The target is the bacterial transcription elongation factor GreA: MSTKQNEESKQPIKHGGKHLLTREGYNKLYAELEDLKNNKRQEIAERIRQAKAFGDISENAEYDEAKKDQAFIEGRIQQLENILSDCEIIESEDVDVHEVNIGCTVTIVNLNTHENITVTIVGTYEAKPQEDKISNVSPLGRELLGHEAGDVVRVVTPKGDVKYRILKISRG

The starting design is a 78-residue minibinder: MSEELKEIIKSIEKIKEFPEDFEPDADNLLTQLAKLGMKGNKIAKKLFYKVLEMMQEGEDIYDILDFVEEEIEEEEEQ

Computed backbone of the complex, before any changes:
């Protein structure tokens, strides 16, 4: 019985949601989660307790505000727990500008329009489209990963396939 | 309107204009809103909770983007 590895390029991560993090990114999110659970949650609970003990200062304005902040804090905790429970840490010790990796800035040319585009591949939680930082799991980001300068990648869109040629790969 | 909220609007507009390059990601939107909410932006706190709720209800990502954009623009007109 052969050990069937998925052809890594043909089967996108079949679970549709692994969160790829650098070691540093993981540590930052973990520290934030710990601060929220161990400090912020208690601070909000104390604010709620004090608002109730002080009575109705102004139609429960402080109580209402504290409850909204509680919902926000609990929501962020929920998000971070979800991310950290289903993530894969990518070690960045392999600094190789011969192929596209997270942290690389890539110059590509659209082979249909001949326009050049420069994007930086980042993790999902660092994506900033307005700064041309795309996620490693976006259609373009995913197709670029692992390729070298000179390679052509194909991105499927609702309007049809768009082909890009990688012109240059640089570090971040 | 705060500059950070303007950047969220610009991000949404870029996603809508270039869907081939910038796939919408609700977790990324939540993270941007969370960063502003932690700094005290009350609109971002409200939107964070609403977006999280919409995600749990299975709302389409483009409907979520429209909602966020409309809410931010309404607050600016007030």

The site on GreA includes a helical face bearing F72, G75, R76 and Q79, a stretch from T124 to D132, and a neighbouring patch around I134 and L140. All structures and binding effects here come from computation, not experiment. Each design is compared with the working design, the best one so far, and every replacement is in the binder.

Problem: How does F48D, in helix 3, affect the starting design?

Solution: It is predicted to be very damaging. F48 lies against the target's F72, G75 and R76, whereas with aspartate no reliable binding arrangement emerges. A short, charged side chain probably cannot replace a ring covering this helical surface.

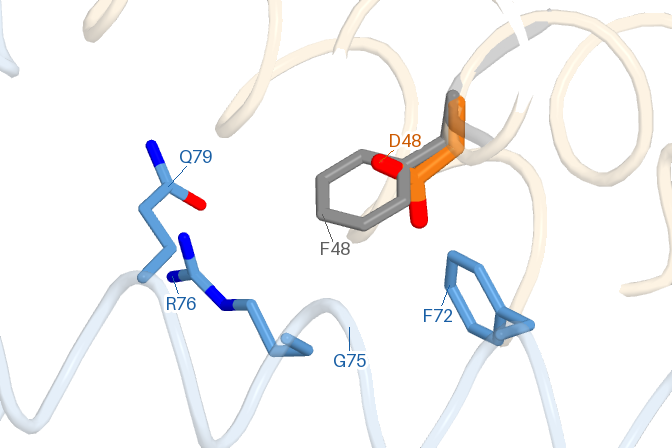
F48D is overlaid on the earlier pose near target F72, G75, R76 and Q79, with the old side chain gray, the new one orange and target residues blue. In every panel, a dashed line is a polar contact in that particular model; the text follows the consensus of the predictions, so the two can differ.

Problem: What does I15V do in helix 1?

Solution: Predicted binding is essentially unchanged. I15 rests on the target's P129, and the shorter valine only grazes it, so this contact seems to contribute little. The working design keeps I15.

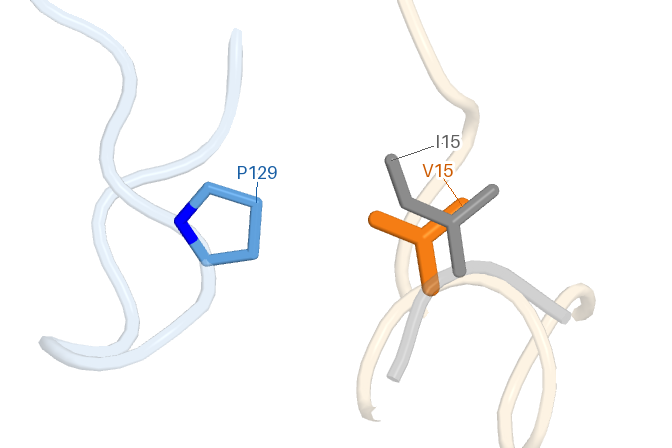
I15V is shown beside target P129.

Problem: How do N28A and Q32W fare together in helix 2?

Solution: The design ranks better. A28 gives up the hydrogen bonds from N28 to the backbone of target T124 and A127. However, where Q32 hardly reached the target, W32 hydrogen-bonds to the A127 backbone and lies against P129. Binder D25 and K35 also gain contacts. The indole plausibly offsets the loss, though this pair alone cannot assign credit. Both replacements enter the working design.

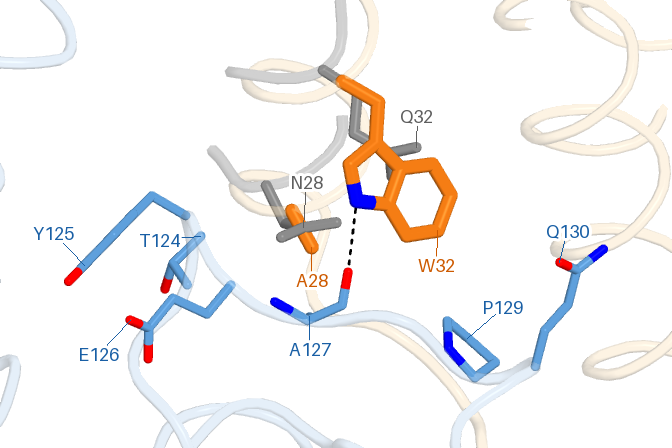
N28A and Q32W are shown with target T124 to A127, P129 and Q130.

Problem: What follows from F48L in helix 3?

Solution: The calculation strongly disfavors it. The packing of F48 on target F72, G75 and R76 gives way to a complex that cannot be placed with confidence. Leucine is nonpolar, so hydrophobicity alone appears insufficient here.

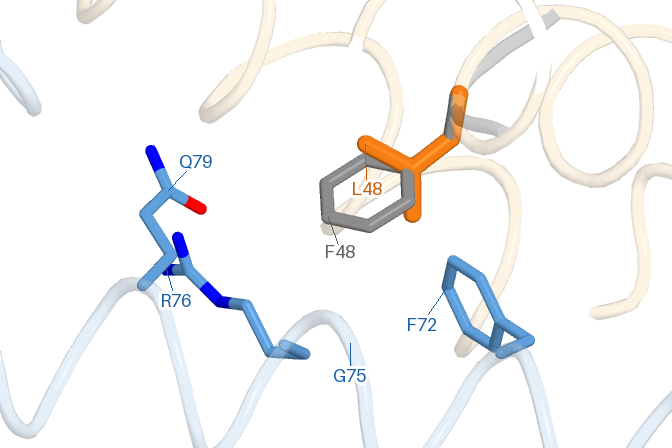
F48L is overlaid on the earlier pose near target F72, G75, R76 and Q79.

Problem: What is the effect of A28E in helix 2 with K45L in helix 3?

Solution: Predicted binding is greatly reduced, and no dependable pose remains. A28 sat close to target T124 and A127, where glutamate may be hard to accommodate. K45 formed a salt bridge with target D69, impossible for leucine, and lay against F72. Either replacement could be responsible.

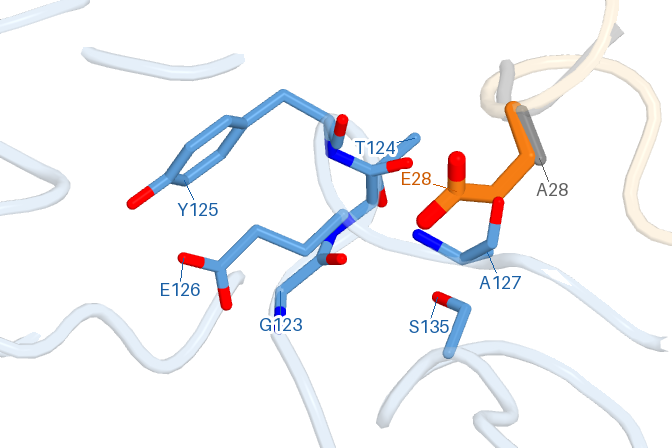
A28E is overlaid on the earlier pose near target G123 to A127 and S135.

Problem: How does K10P in helix 1 compare?

Solution: It ranks worse. Both residues merely brush the target's Q130, but other contacts disappear: binder K14 with P129, D25 with V137, and W32 with the A127 backbone. Proline lacks a backbone NH and may distort the helix, shifting its neighbours.

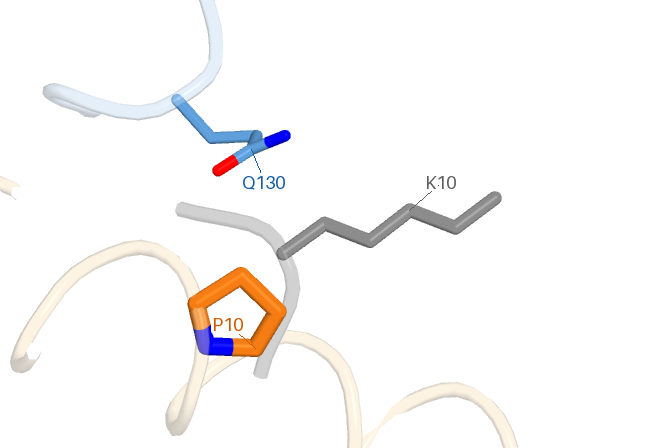
K10P is shown beside target Q130.

Problem: What happens with E7Q in helix 1 and D21I in the following loop?

Solution: The pair is predicted to be highly advantageous. Position 7 stays at the margin of target Q130. D21 touched target I117 and hydrogen-bonded to Y164; I21 instead packs against L140 while its backbone bonds to S138. Binder E20 gains a backbone-to-backbone bond with L140, and K10 a backbone bond to Q130, although a few other contacts go. A nonpolar side chain may seat the loop better on this patch, but neither replacement is tested alone. Both join the working design.

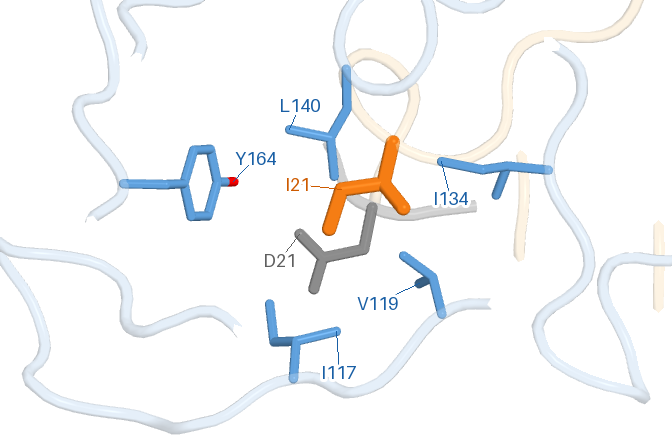
D21I is shown with target I117, V119, I134, L140 and Y164.

Problem: What does the calculation make of F48M in helix 3?

Solution: This design ranks far worse. Methionine retains contact with target F72 but not G75 or R76, and the hydrogen bonds from binder T31 to Q79 and K10 to Q130 are lost. Together with aspartate and leucine, this suggests a need for the broad, flat phenyl ring.

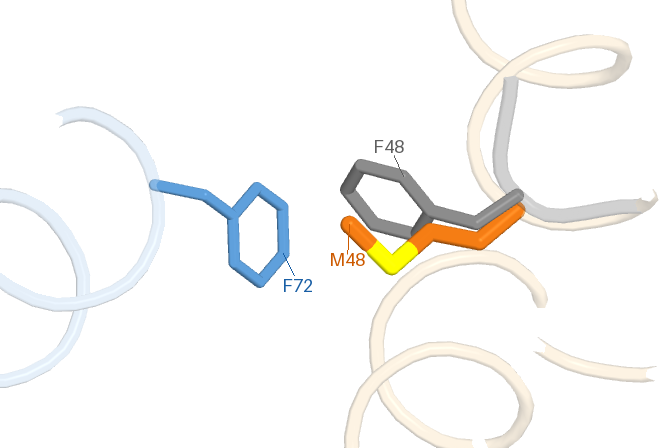
F48M is shown beside target F72, with the old binder overlaid on the new pose.

Problem: How do L30I in helix 2 and K45R in helix 3 perform?

Solution: Predicted binding is reduced. R45 preserves lysine's salt bridge with target D69 and its contact with F72, but I30 largely loses the packing of L30 on Q79. Hydrogen bonds from binder D27 to Q79 and I21 to S138 also go. The contacts point toward L30I, without isolating it.

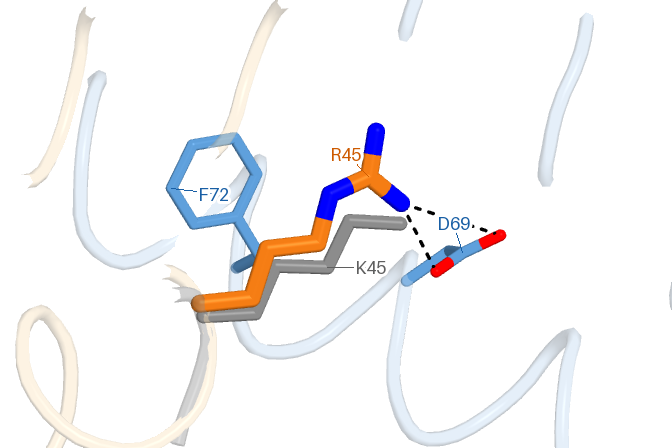
K45R is shown with target D69 and F72.

Problem: What comes of A34V in helix 2?

Solution: It is predicted to be severely damaging. Valine touches target F72 and R76 just as alanine does, while binder I21 loses its bond to S138 and D27 gains contact with Y125. These changes hardly explain so large an effect. Branching next to the backbone may suit this helical position poorly.

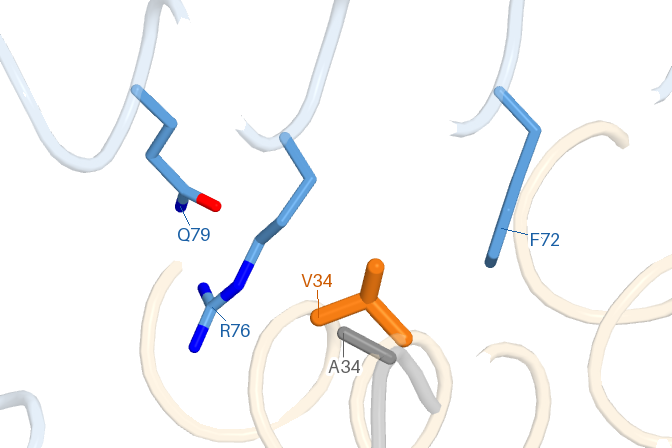
A34V is shown with target F72, R76 and Q79.

Problem: What comes of A34W at the same position?

Solution: The calculation favors it. Tryptophan keeps alanine's contacts with target F72 and R76, extends to L36 and I73, and hydrogen-bonds to the target's E32. Binder M38 loses L36 and I73, so the ring appears to take over that surface. Size alone is therefore unlikely to have been valine's trouble. W34 is carried into the working design.

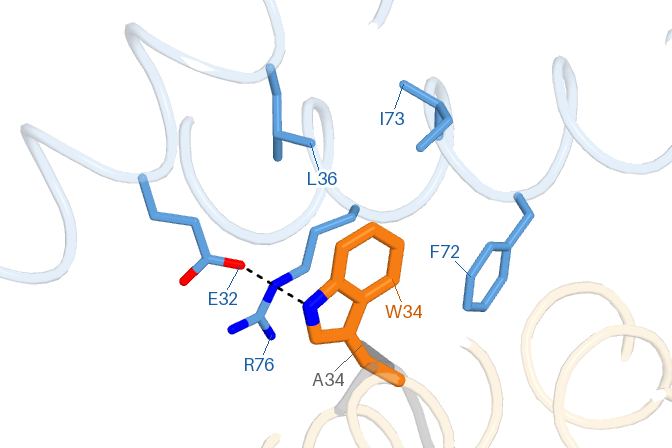
A34W is shown with target E32, L36, F72, I73 and R76.

Problem: How does the design respond to P24G, in the loop before helix 2, with K46E in helix 3?

Solution: It ranks much worse. Neither original residue has a stable target contact, nor does E46, and G24 only skims target V137 to P139. Nearby, binder D25 shifts off T124 and D27 loses its hydrogen bonds to Q79. Exchanging rigid proline for flexible glycine may loosen the loop, though the two replacements are not separated here.

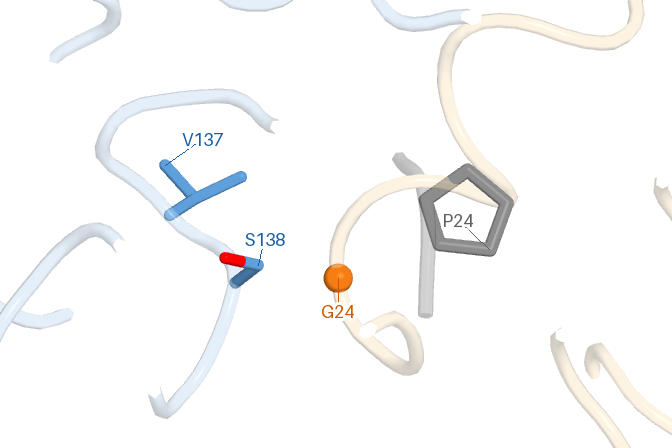
P24G is shown with target V137 and S138.

Problem: What results from W32Q, which restores the starting residue in helix 2?

Solution: Predicted binding is reduced. Glutamine hydrogen-bonds to target Q130 but gives up tryptophan's bond to the A127 backbone and its packing on P129. Backbone bonds from binder K10 and I21 also disappear. This single replacement supports a contribution from W32 itself.

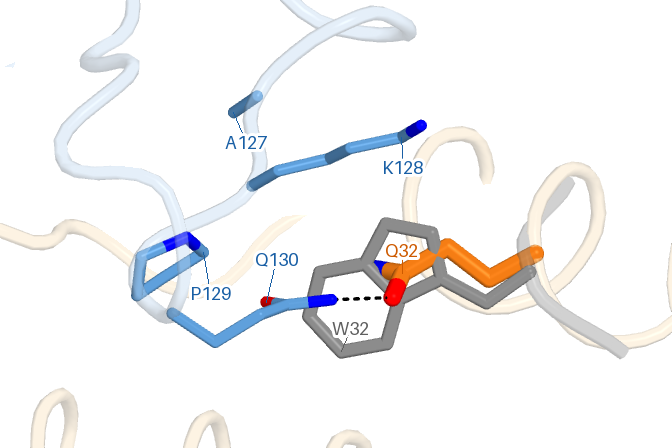
W32Q is shown with target A127, K128, P129 and Q130.

Problem: How does D25A, in the loop before helix 2, fare with K46E?

Solution: The pair is predicted to be tolerated, ranking about level. A25 contacts target T124 as aspartate did, and E46, unlike K46, forms a salt bridge with target K68, for no evident net gain. Tolerance of K46E here makes P24G the likelier cause of the earlier decline. The working design stays as it is.

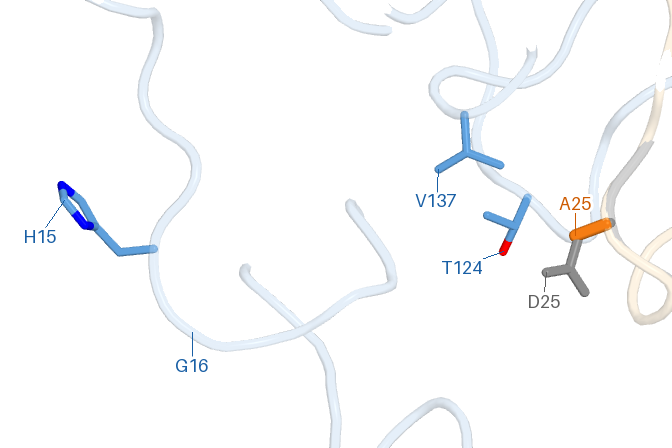
D25A is shown with target H15, G16, T124 and V137.

Problem: What is the outcome of F22Y and E23G, both in the loop after helix 1?

Solution: The calculation disfavors them. Y22 keeps phenylalanine's packing on target P129 and I134 and adds a hydrogen bond to D132. Position 23 remains peripheral to S138 and P139, while binder A28 loses contact with Y125. Glycine's flexibility or the cost of burying a hydroxyl could be responsible; the contacts do not settle it.

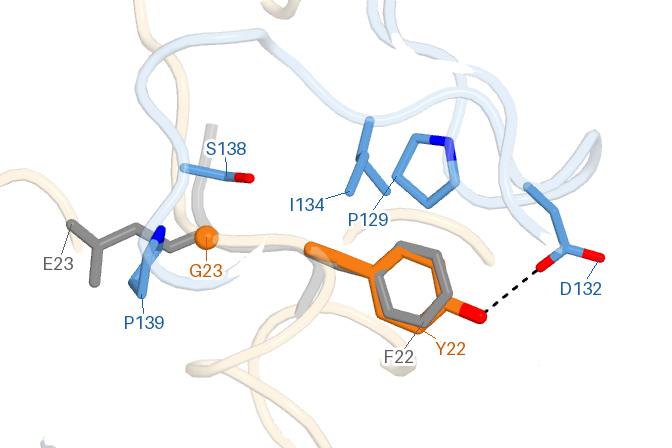
F22Y and E23G are shown with target P129, D132, I134, S138 and P139.

Problem: Where does K35E in helix 2, combined with K45R, leave the design?

Solution: Predicted binding is about the same, and neither replacement is kept. E35 removes the like-charge pairing of K35 with target K128 but scarcely touches it. R45 again maintains the contacts with D69 and F72, which suggests that either basic residue serves and casts further suspicion on L30I.

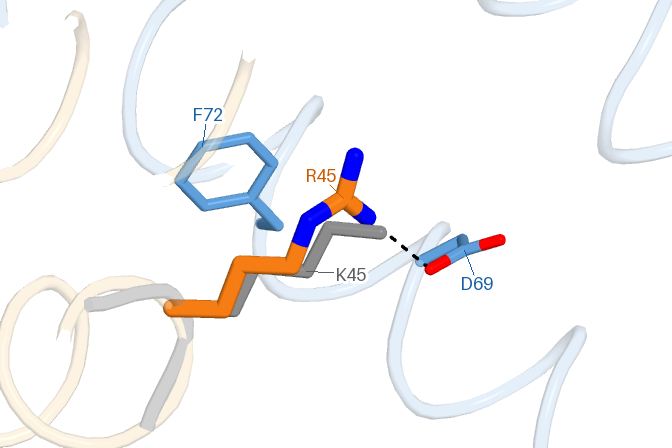
K45R is shown with target D69 and F72.

The best design carries E7Q, D21I, N28A, Q32W and A34W, and ranks far better than the start, with a confidently predicted interface: MSEELKQIIKSIEKIKEFPEIFEPDADALLTWLWKLGMKGNKIAKKLFYKVLEMMQEGEDIYDILDFVEEEIEEEEEQ

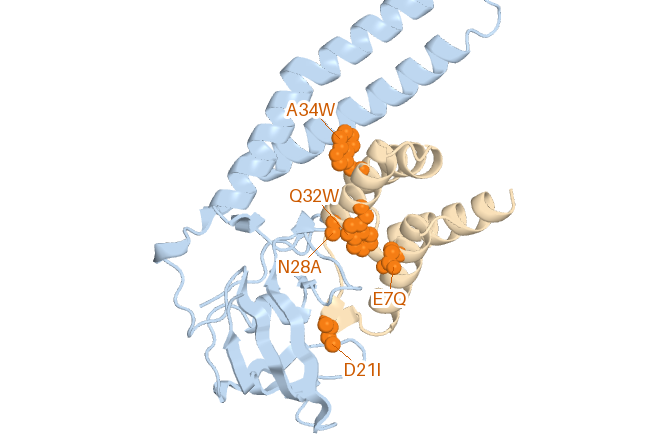
The final complex is shown with the target pale blue, the binder pale orange and side chains that differ from the start as orange spheres.

The predictions favor aromatic residues at the heart of this interface. On the target's helical face, they favor phenylalanine at binder position 48, over F72, G75 and R76, and tryptophan at 34, reaching L36, I73 and E32. At the target's A127 to P129 loop, they favor tryptophan at 32, which offers both a nonpolar face and a hydrogen-bond donor.

Evidence from paired replacements is less direct, but supports isoleucine at binder position 21 against target L140, a small residue at 28, leucine at 30 beside Q79, and a positive charge at 45 facing D69. Binder positions 15, 25, 35 and 46 appear more forgiving.

The calculations argue against aspartate, leucine or methionine at 48, valine at 34, proline at 10 and, more tentatively, glycine at 23 or 24. An added hydrogen bond or salt bridge does not by itself guarantee better predicted binding.